The target is the bacterial molybdopterin synthase catalytic subunit.

Target sequence: MSMRVDQGPLVTADIIAPLDNDRCGALLVFEGRVRNHNEGRDVLGLEYEVYVPLAVKEGQVIIDEARQRWPVGGIACVHASGKLDIGDIAVVVAVASAHRDAGFAACRYVIDEIKARLPIWKRERYASGETEWVNCQKPVRG

Starting binder, a 64-residue minibinder: DEEEFTEAENKFFLRMALMLLKLYERHFGPIDKDMKAIVEELMSKKDYKKLVKDIMKAADKKMQ

In silico complex, binder last:
């Protein structure tokens, strides 16, 4: 329904179900999934650490910003915390909208701002047996 | 009792600490004089992991 952090891998169906809205003909969904490589190295899994109190507060601000800019029916954003395996869903942004252009714009805005602003970091586990902290916060432009 | 961190680890914890400070001030207002002194000390020592922990502890108190 708003910004949330859940332990373990996410289930998109459970996140989008509350957004069911007969007046909205579009549902825009972004899933961020754990990949099997990073910078040419094979990744076996990762762990997300999230400072939940500020992640929820800032994530809600981002959602409110998007709703002020675009006329959408609803926005949900959930980020996972804890240990995840290859292919697990780590973040979901879902937007219910009457008009797809607003839905795409809001969905893009939320995921870009989440990645830039939330206190989330990950530690990747590589096939070599090494682990390495990776900062999830990235600038929109290089 | 200070751990030695790689350059990459120091950069990682520093970026996280700075982000947490920005979020703290956005949601709770300016840090007080005691916390400001702690921030200055830990920045000078480059103890960024402890700085992250201390900012989180201060934010936890604001959430109570």
């Amino acid at each position: 329904m708003s910004m949330r952090v859940d332990q373990g891998p996410l289930v998109t169906a459970d996140i989008i179900a509350p957004l069911d809205n007969d007046r909205c003909g579009a549902l825009l969904v972004f899933e961020g999934r754990v990949r099997n490589h990073n910078e040419g190295r094979d990744v076996l899994g990762l762990e997300y650490e999230v400072y939940v109190p500020l992640a929820v507060k800032e994530g809600q601000v981002i959602i409110d910003e998007a709703r002020q800019r675009w006329p959408v029916g609803g926005i949900a954003c959930v980020h996972a915390s804890g240990k995840l395996d290859i292919g697990d869903i780590a973040v979901v942004v879902a937007v219910a909208s009457a008009h797809r252009d607003a839905g795409f714009a809001a969905c893009r805005y939320v995921i870009d701002e989440i990645k830039a602003r939330l206190p989330i970091w990950k530690r990747e586990r590589y096939a070599s047996g090494e682990t390495e902290w990776v900062n999830c916060q990235k600038p929109v432009r290089g | 009792d200070e751990e030695e961190f790689t350059e990459a680890e120091n950069k990682f914890f520093l970026r996280m600490a700075l982000m947490l400070l920005k979020l703290y001030e956005r949601h709770f207002g300016p840090i007080d004089k005691d916390m400001k002194a702690i921030v200055e000390e830990l920045m000078s020592k480059k103890d960024y992991k402890k700085l992250v922990k201390d900012i989180m502890k201060a934010a936890d108190k604001k959430m109570q």

All structures and binding changes here are computed predictions, not experimental observations.

## Mutant 1: L23V, R26K, F28I, M56A

The predicted interaction between the target and the L23V/R26K/F28I/M56A variant suffers badly. In binder helix 1, V23 loses leucine's contact with target P119 and I28 loses phenylalanine's with target K57, while K26 keeps the salt bridge to target E58. In helix 3, A56 gives up target W121 and a backbone hydrogen bond to target Y51. New contacts form elsewhere, but the shorter side chains probably cost more than those return.

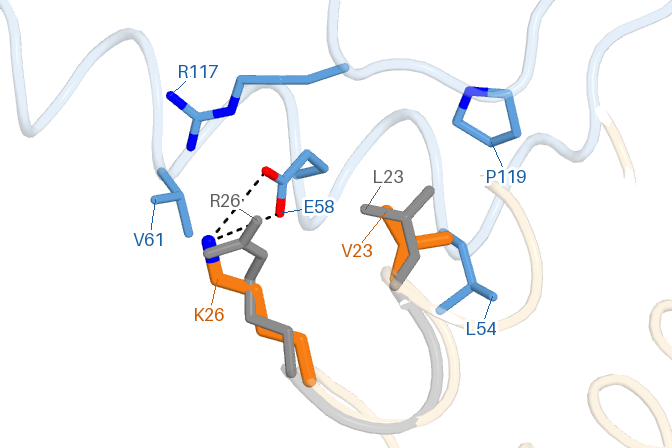
L23V and R26K near target L54, E58, R117 and P119, with old side chains gray, new ones orange and target residues blue. Here and below, any dashes link polar atoms that lie close in one sampled model; the text goes by what most predictions agree on, which may be fewer bonds.

## Mutant 2: L23S

Status of L23S: predicted affinity falls far below the working design, still the starting sequence. Binder L23 lies against target L54, E58 and P119, and with serine the complex cannot be modelled reliably. A small, polar side chain presumably leaves this largely nonpolar patch uncovered.

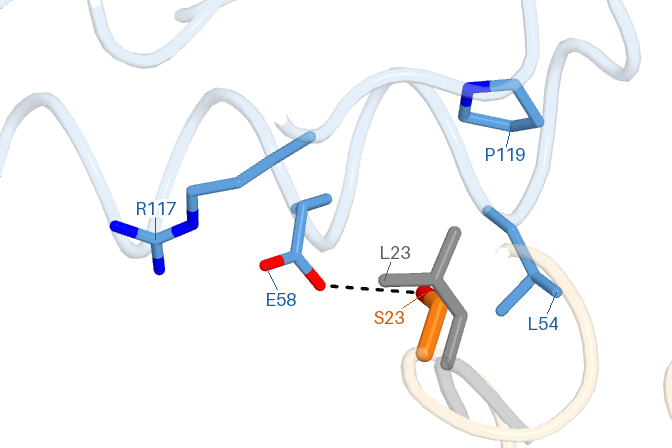
L23S with target L54, E58, R117 and P119.

## Mutant 3: R15V

The R15V change hurts predicted binding. Binder R15, in helix 1, only brushes target N135 and Q137, and valine brushes N135 alone. So small a difference explains little, though valine's poor helix propensity may contribute.

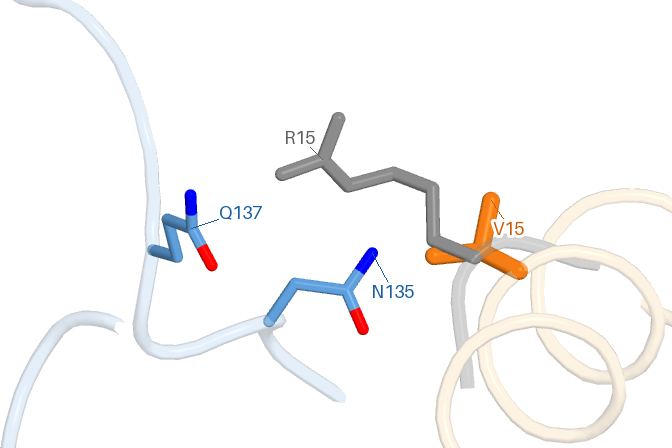
R15V beside target N135 and Q137.

## Mutant 4: L23I, R26Y, D60Y, M63F

Introducing L23I, R26Y, D60Y and M63F is expected to lower binding sharply. Besides altering L23 and R26, this replaces two binder helix 3 residues: D60, which hydrogen-bonds to target Y51, and M63, which rests on target P53 and K57. No dependable binding arrangement emerges, so blame cannot be divided.

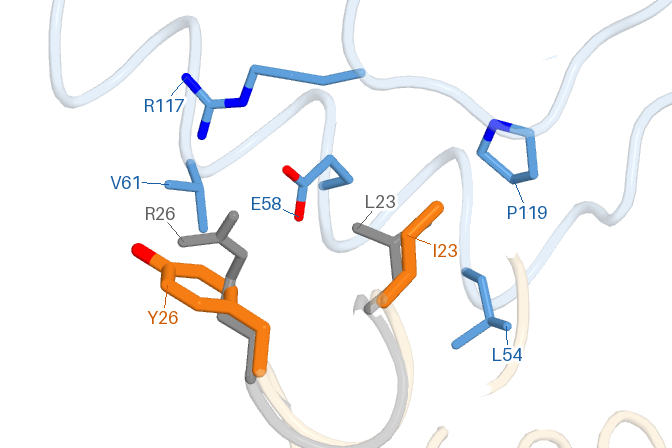
L23I and R26Y near target L54, E58, R117 and P119.

## Mutant 5: M19H, L20M, R26Y, M63I

The predicted affinity conferred by M19H, L20M, R26Y and M63I trails the working design by a wide margin. In helix 1, binder M19 covers target L118, P119 and Q137, and L20 meets target Y51. The mutant's placement is too uncertain to show what replaces those contacts. It shares R26Y with mutant 4, which makes that substitution a suspect.

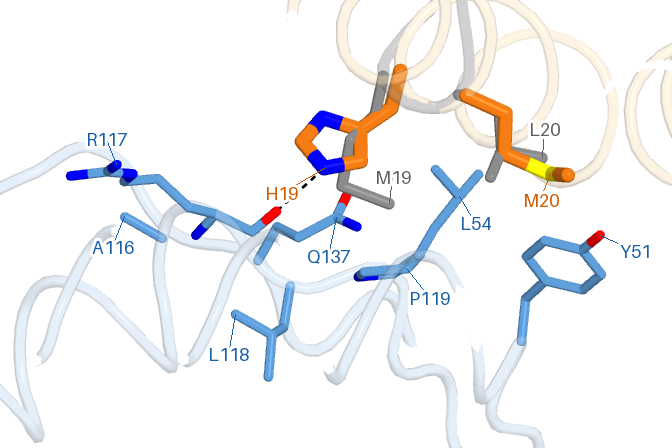
M19H and L20M among target Y51, L118, P119 and Q137.

## Mutant 6: R26Y

With R26Y alone, the modelled interaction suffers greatly. Binder R26 lies along target E58 and forms a salt bridge with it, whereas tyrosine just grazes target E58 and V61. The cause could be the missing charge or a bulky ring that fits poorly. This substitution may be enough to account for mutants 4 and 5.

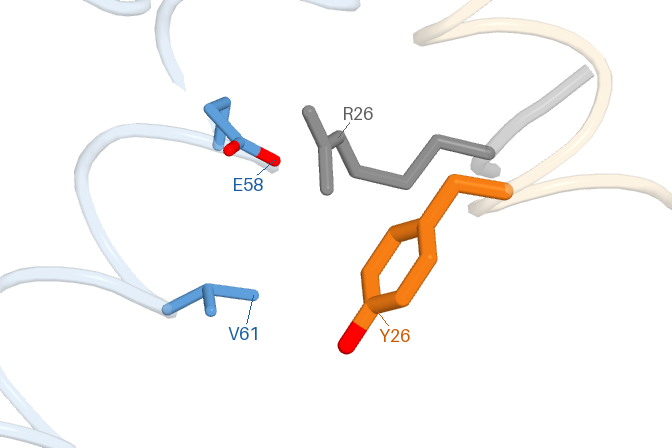
R26Y next to target E58 and V61.

## Mutant 7: I31P

Status of I31P: predicted affinity is about level with the working design. Neither residue makes lasting target contact from this binder loop, which apparently accommodates proline's restricted backbone. The substitution is not kept.

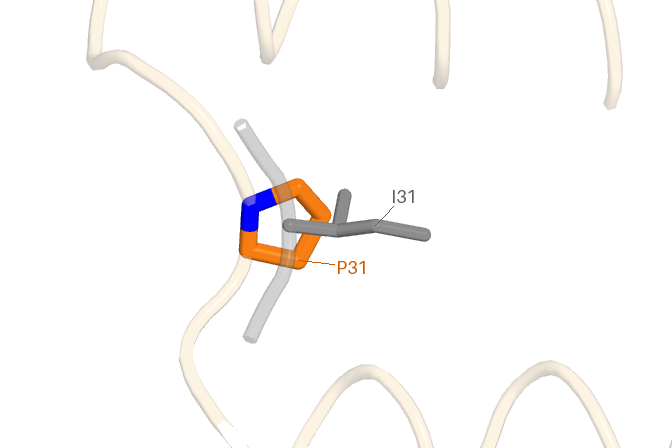
I31P, with no target residue close enough to draw.

## Mutant 8: L20Y

The L20Y change severely hurts predicted binding. Tyrosine keeps leucine's contact with target Y51, hydrogen-bonds to its backbone and reaches target P119. Neighboring contacts shift, however: binder H27 loses target L54, and binder D60 no longer packs against Y51. The larger ring seems to gain its contacts by disturbing the surrounding fit.

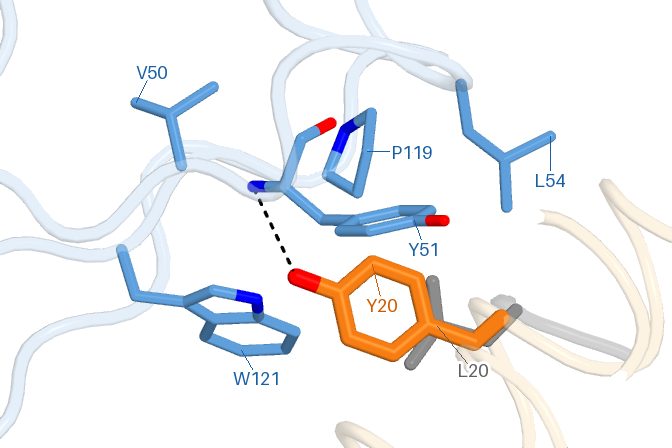
L20Y with target Y51, L54, P119 and W121.

## Mutant 9: M16R

Introducing M16R is predicted to raise binding. Binder M16, in helix 1, rests on target W121. Arginine preserves that contact and adds a salt bridge to target E49. It likely suits the site because its long aliphatic stem can lie on the tryptophan while its charged tip reaches the glutamate. This becomes the working design.

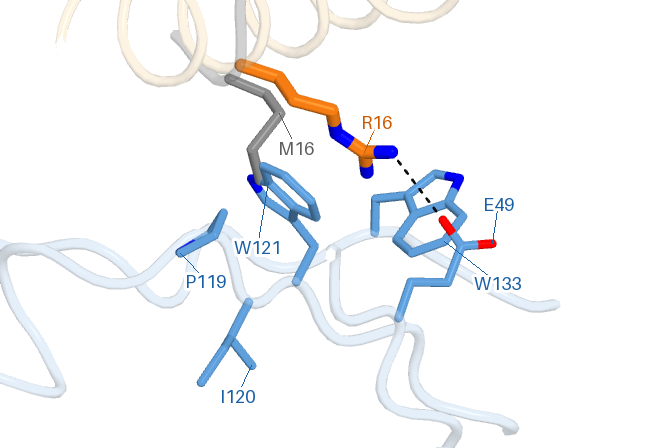
M16R near target E49, W121 and W133.

## Mutant 10: R26N

The computed affinity with R26N roughly equals that of the working design. Asparagine gives up the salt bridge to target E58 and makes no persistent contact. That bridge may be worth little because binder R26 also sits near the like-charged target R117. In hindsight, tyrosine's penalty probably reflects its bulk or shape more than the lost charge. R26 stays.

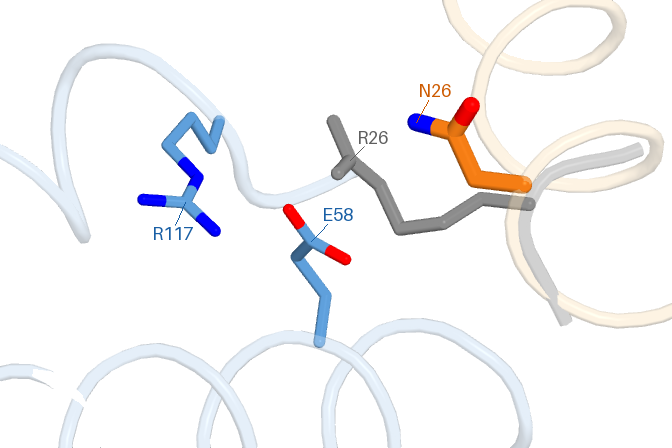
R26N with target E58 and R117.

## Mutant 11: L23Y, R26N, F28Q, M56V

The predicted interaction with the L23Y/R26N/F28Q/M56V variant suffers heavily, and no credible complex is obtained. Since R26N is tolerated alone, suspicion falls on the other substitutions. They remove binder L23, the F28 ring that covers target L54 and K57, and M56 beside target Y51.

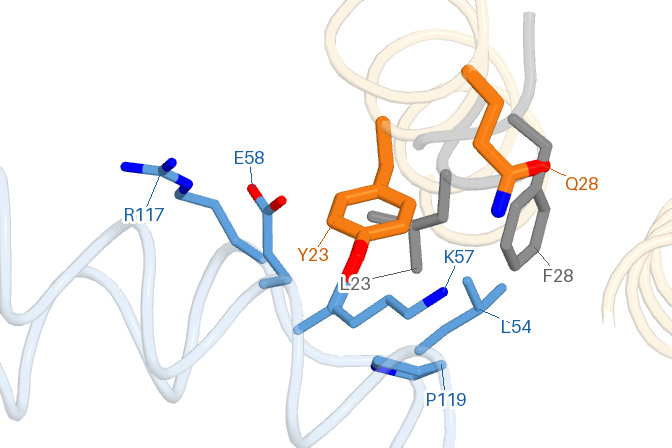
L23Y and F28Q near target L54, K57, E58 and P119.

## Mutant 12: F12M

Status of F12M: predicted affinity improves over the working design. Binder F12, in helix 1, lies against target W121 and W133, yet methionine holds no stable contact. Binder M56 does regain a contact with W121 that it had in the starting design. The interface may settle differently without the rigid ring, but the contacts do not clearly explain the gain. F12M is carried forward.

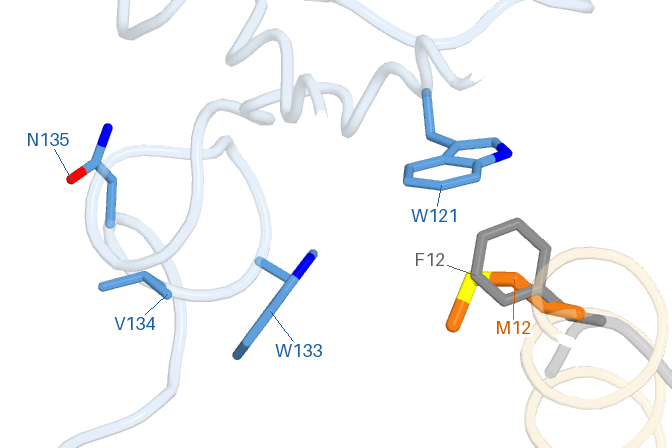
F12M beside target W121, W133 and N135.

## Mutant 13: D1S, F5L, M12H, M19H

Together, D1S, F5L, M12H and M19H help predicted binding. Binder positions 1 and 5, in the N-terminal loop, stay clear of the target. H12 puts a ring back against target W121 and W133, though binder M56 loses W121. H19 trades methionine's contacts with target L118 and P119 for R117 and Q137, and hydrogen-bonds to the R117 backbone.

The histidines are plausible contributors, offering flat rings with polar atoms, but neither is tested alone. All four substitutions enter the working design. M19H also appears in mutant 5, a reminder that a poor combination can contain a usable substitution.

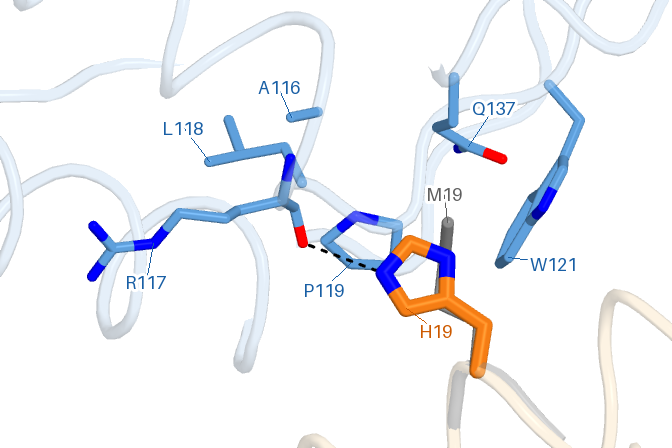
M19H near target R117, L118, P119 and Q137, with the old binder superimposed on the new pose.

## Mutant 14: R16Q, L23F, Y24E, M56A

Introducing R16Q, L23F, Y24E and M56A is expected to lower binding drastically. Glutamine cannot form the salt bridge to target E49, phenylalanine adds bulk by target P119, and alanine truncates the side chain by target Y51. Binder Y24, in helix 1, only skims target L54 beforehand. With no trustworthy model of the complex, these remain possible causes.

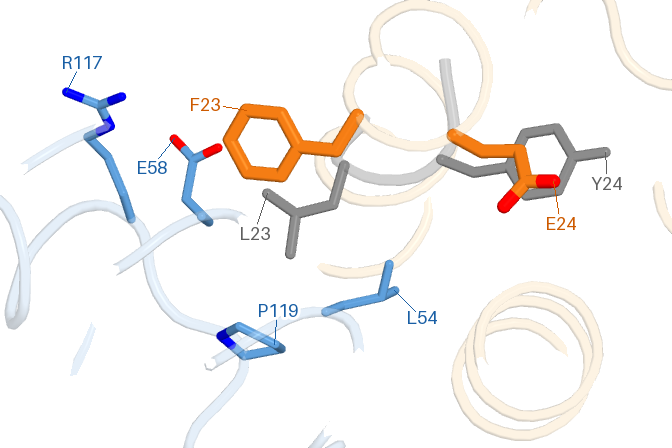
L23F and Y24E near target L54, E58 and P119.

## Mutant 15: K57R

The predicted affinity conferred by K57R about matches the working design. This is the binder's own K57, in helix 3. The swap conserves charge, and neither side chain engages the target consistently. It is not adopted.

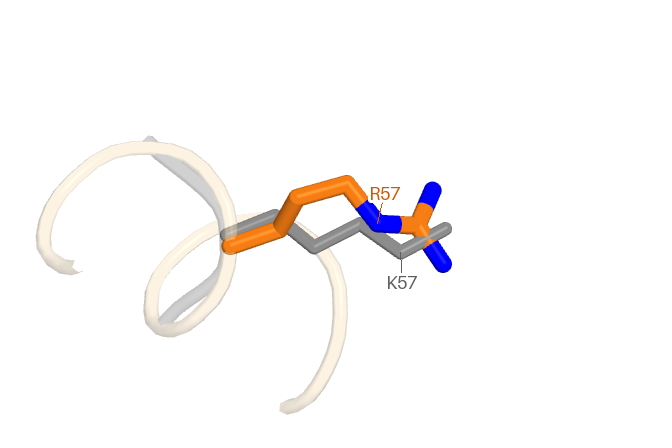
Binder K57R, with no target residue near enough to show.

## Mutant 16: E4N, R16A, I31L, K46R

The modelled interaction with the E4N/R16A/I31L/K46R variant suffers greatly. Binder positions 4, 31 and 46 lie in loops, without regular target contact before or after. A16 still touches target W121 but loses the salt bridge to target E49. That makes R16A the likeliest cause, consistent with mutant 9.

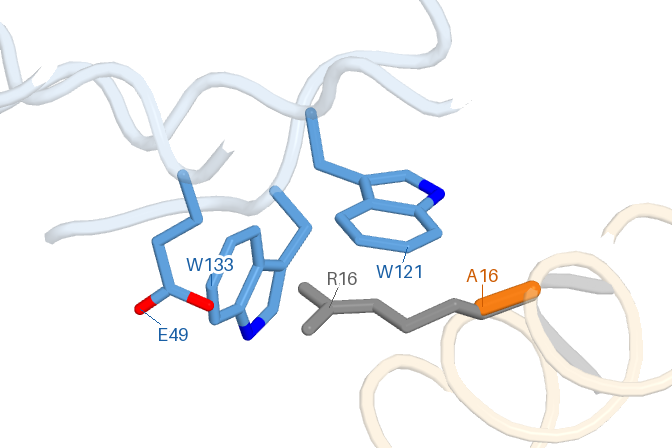
R16A with target E49, W121 and W133.

## Mutant 17: R16Q, R26L, F28H, A59G

Status of R16Q/R26L/F28H/A59G: predicted affinity is far below the working design. Binder Q16 keeps target W121 but not E49, L26 scarcely reaches target E58, and H28 keeps target L54 but not K57. In helix 3, G59 loses most of alanine's contact with target Y51. Binder H19 and D60 also shed packing, against target Q137 and Y51 respectively, suggesting a broadly loosened interface.

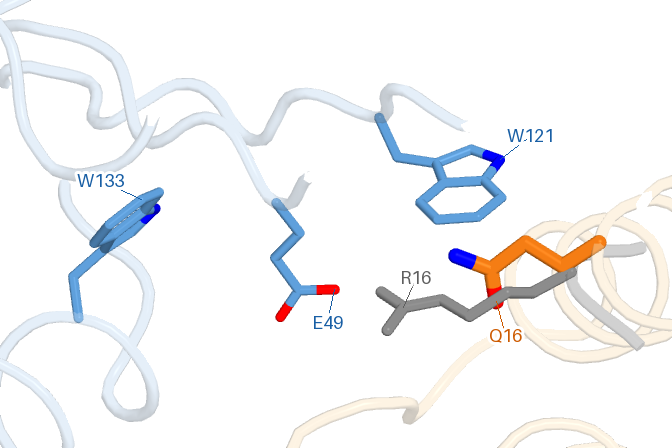
R16Q with target E49, W121 and W133.

## Mutant 18: K33P

The K33P change is roughly neutral for predicted binding. Neither residue has sustained target contact. The site is near the start of binder helix 2, where proline is often tolerated. The working design keeps K33.

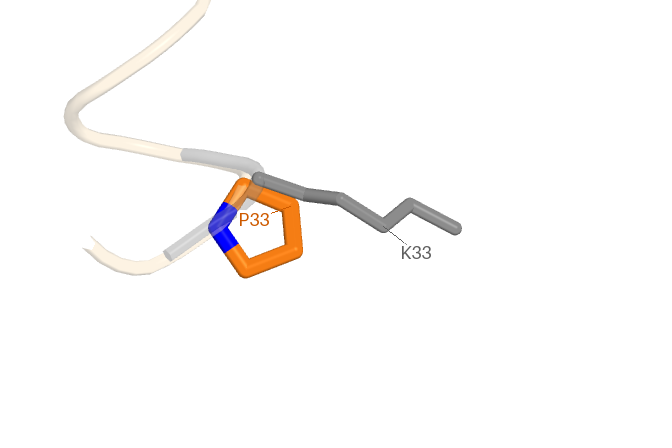
K33P, with no target residue within drawing range.

## Mutant 19: K22A

Introducing K22A is predicted to leave binding about intact. Binder K22, in helix 1, has no settled contact, and alanine only grazes target V140, so little is gained or lost. It is not retained.

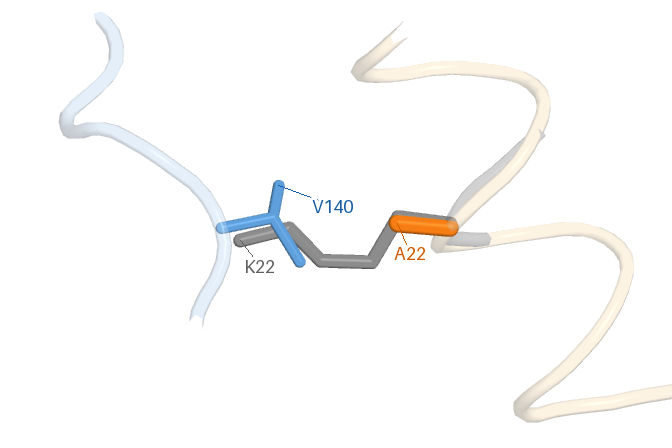
K22A near target V140.

## What this target wants

The best design is mutant 13, predicted to bind far better than the start, with a confidently modelled interface. Its net substitutions are D1S, F5L, F12H, M16R and M19H.

Final sequence: SEEELTEAENKHFLRRALHLLKLYERHFGPIDKDMKAIVEELMSKKDYKKLVKDIMKAADKKMQ

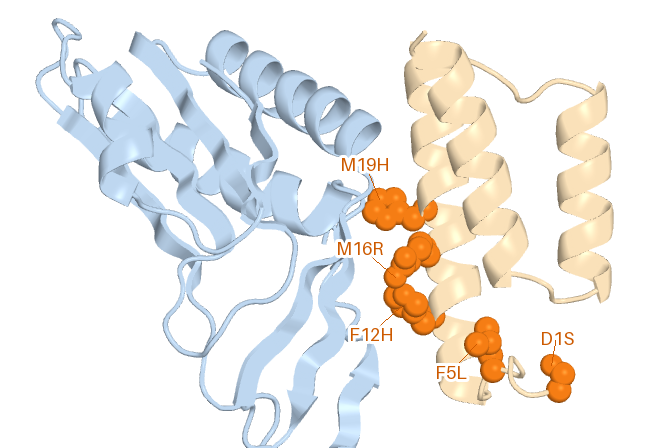
The final complex, with the target pale blue, the binder pale orange and side chains that differ from the start as orange spheres.

The predictions favor an interface carried by binder helices 1 and 3. In helix 1, they favor arginine at 16, spanning target W121 and E49, and leucines at 20 and 23, against target Y51 and P119 respectively. Tyrosine at 20 and serine at 23 each fare very poorly, and no mutant replacing L23 does well. R15, by target N135, is preferred to valine.

Histidine at 12, against target W121 and W133, and at 19, bonded to the target R117 backbone, are supported as part of a group, though position 12 also does well as a methionine without contacts. Position 26 can do without its salt bridge, accepting asparagine but not tyrosine.

The best model also keeps binder H27 and F28 over target L54 and K57, with H27 hydrogen-bonded to target E58. In helix 3, M56, A59 and D60 surround target Y51, and M63 covers target P53 and K57. None of these is varied alone, so their individual importance is uncertain.

Overall, the predictions favor adding polar partners while preserving snug packing. They argue against removing the charge at 16, shrinking several packing residues at once, or placing tyrosine at 20 or 26. The single substitutions tried at binder positions 22, 31, 33 and 57 make little predicted difference.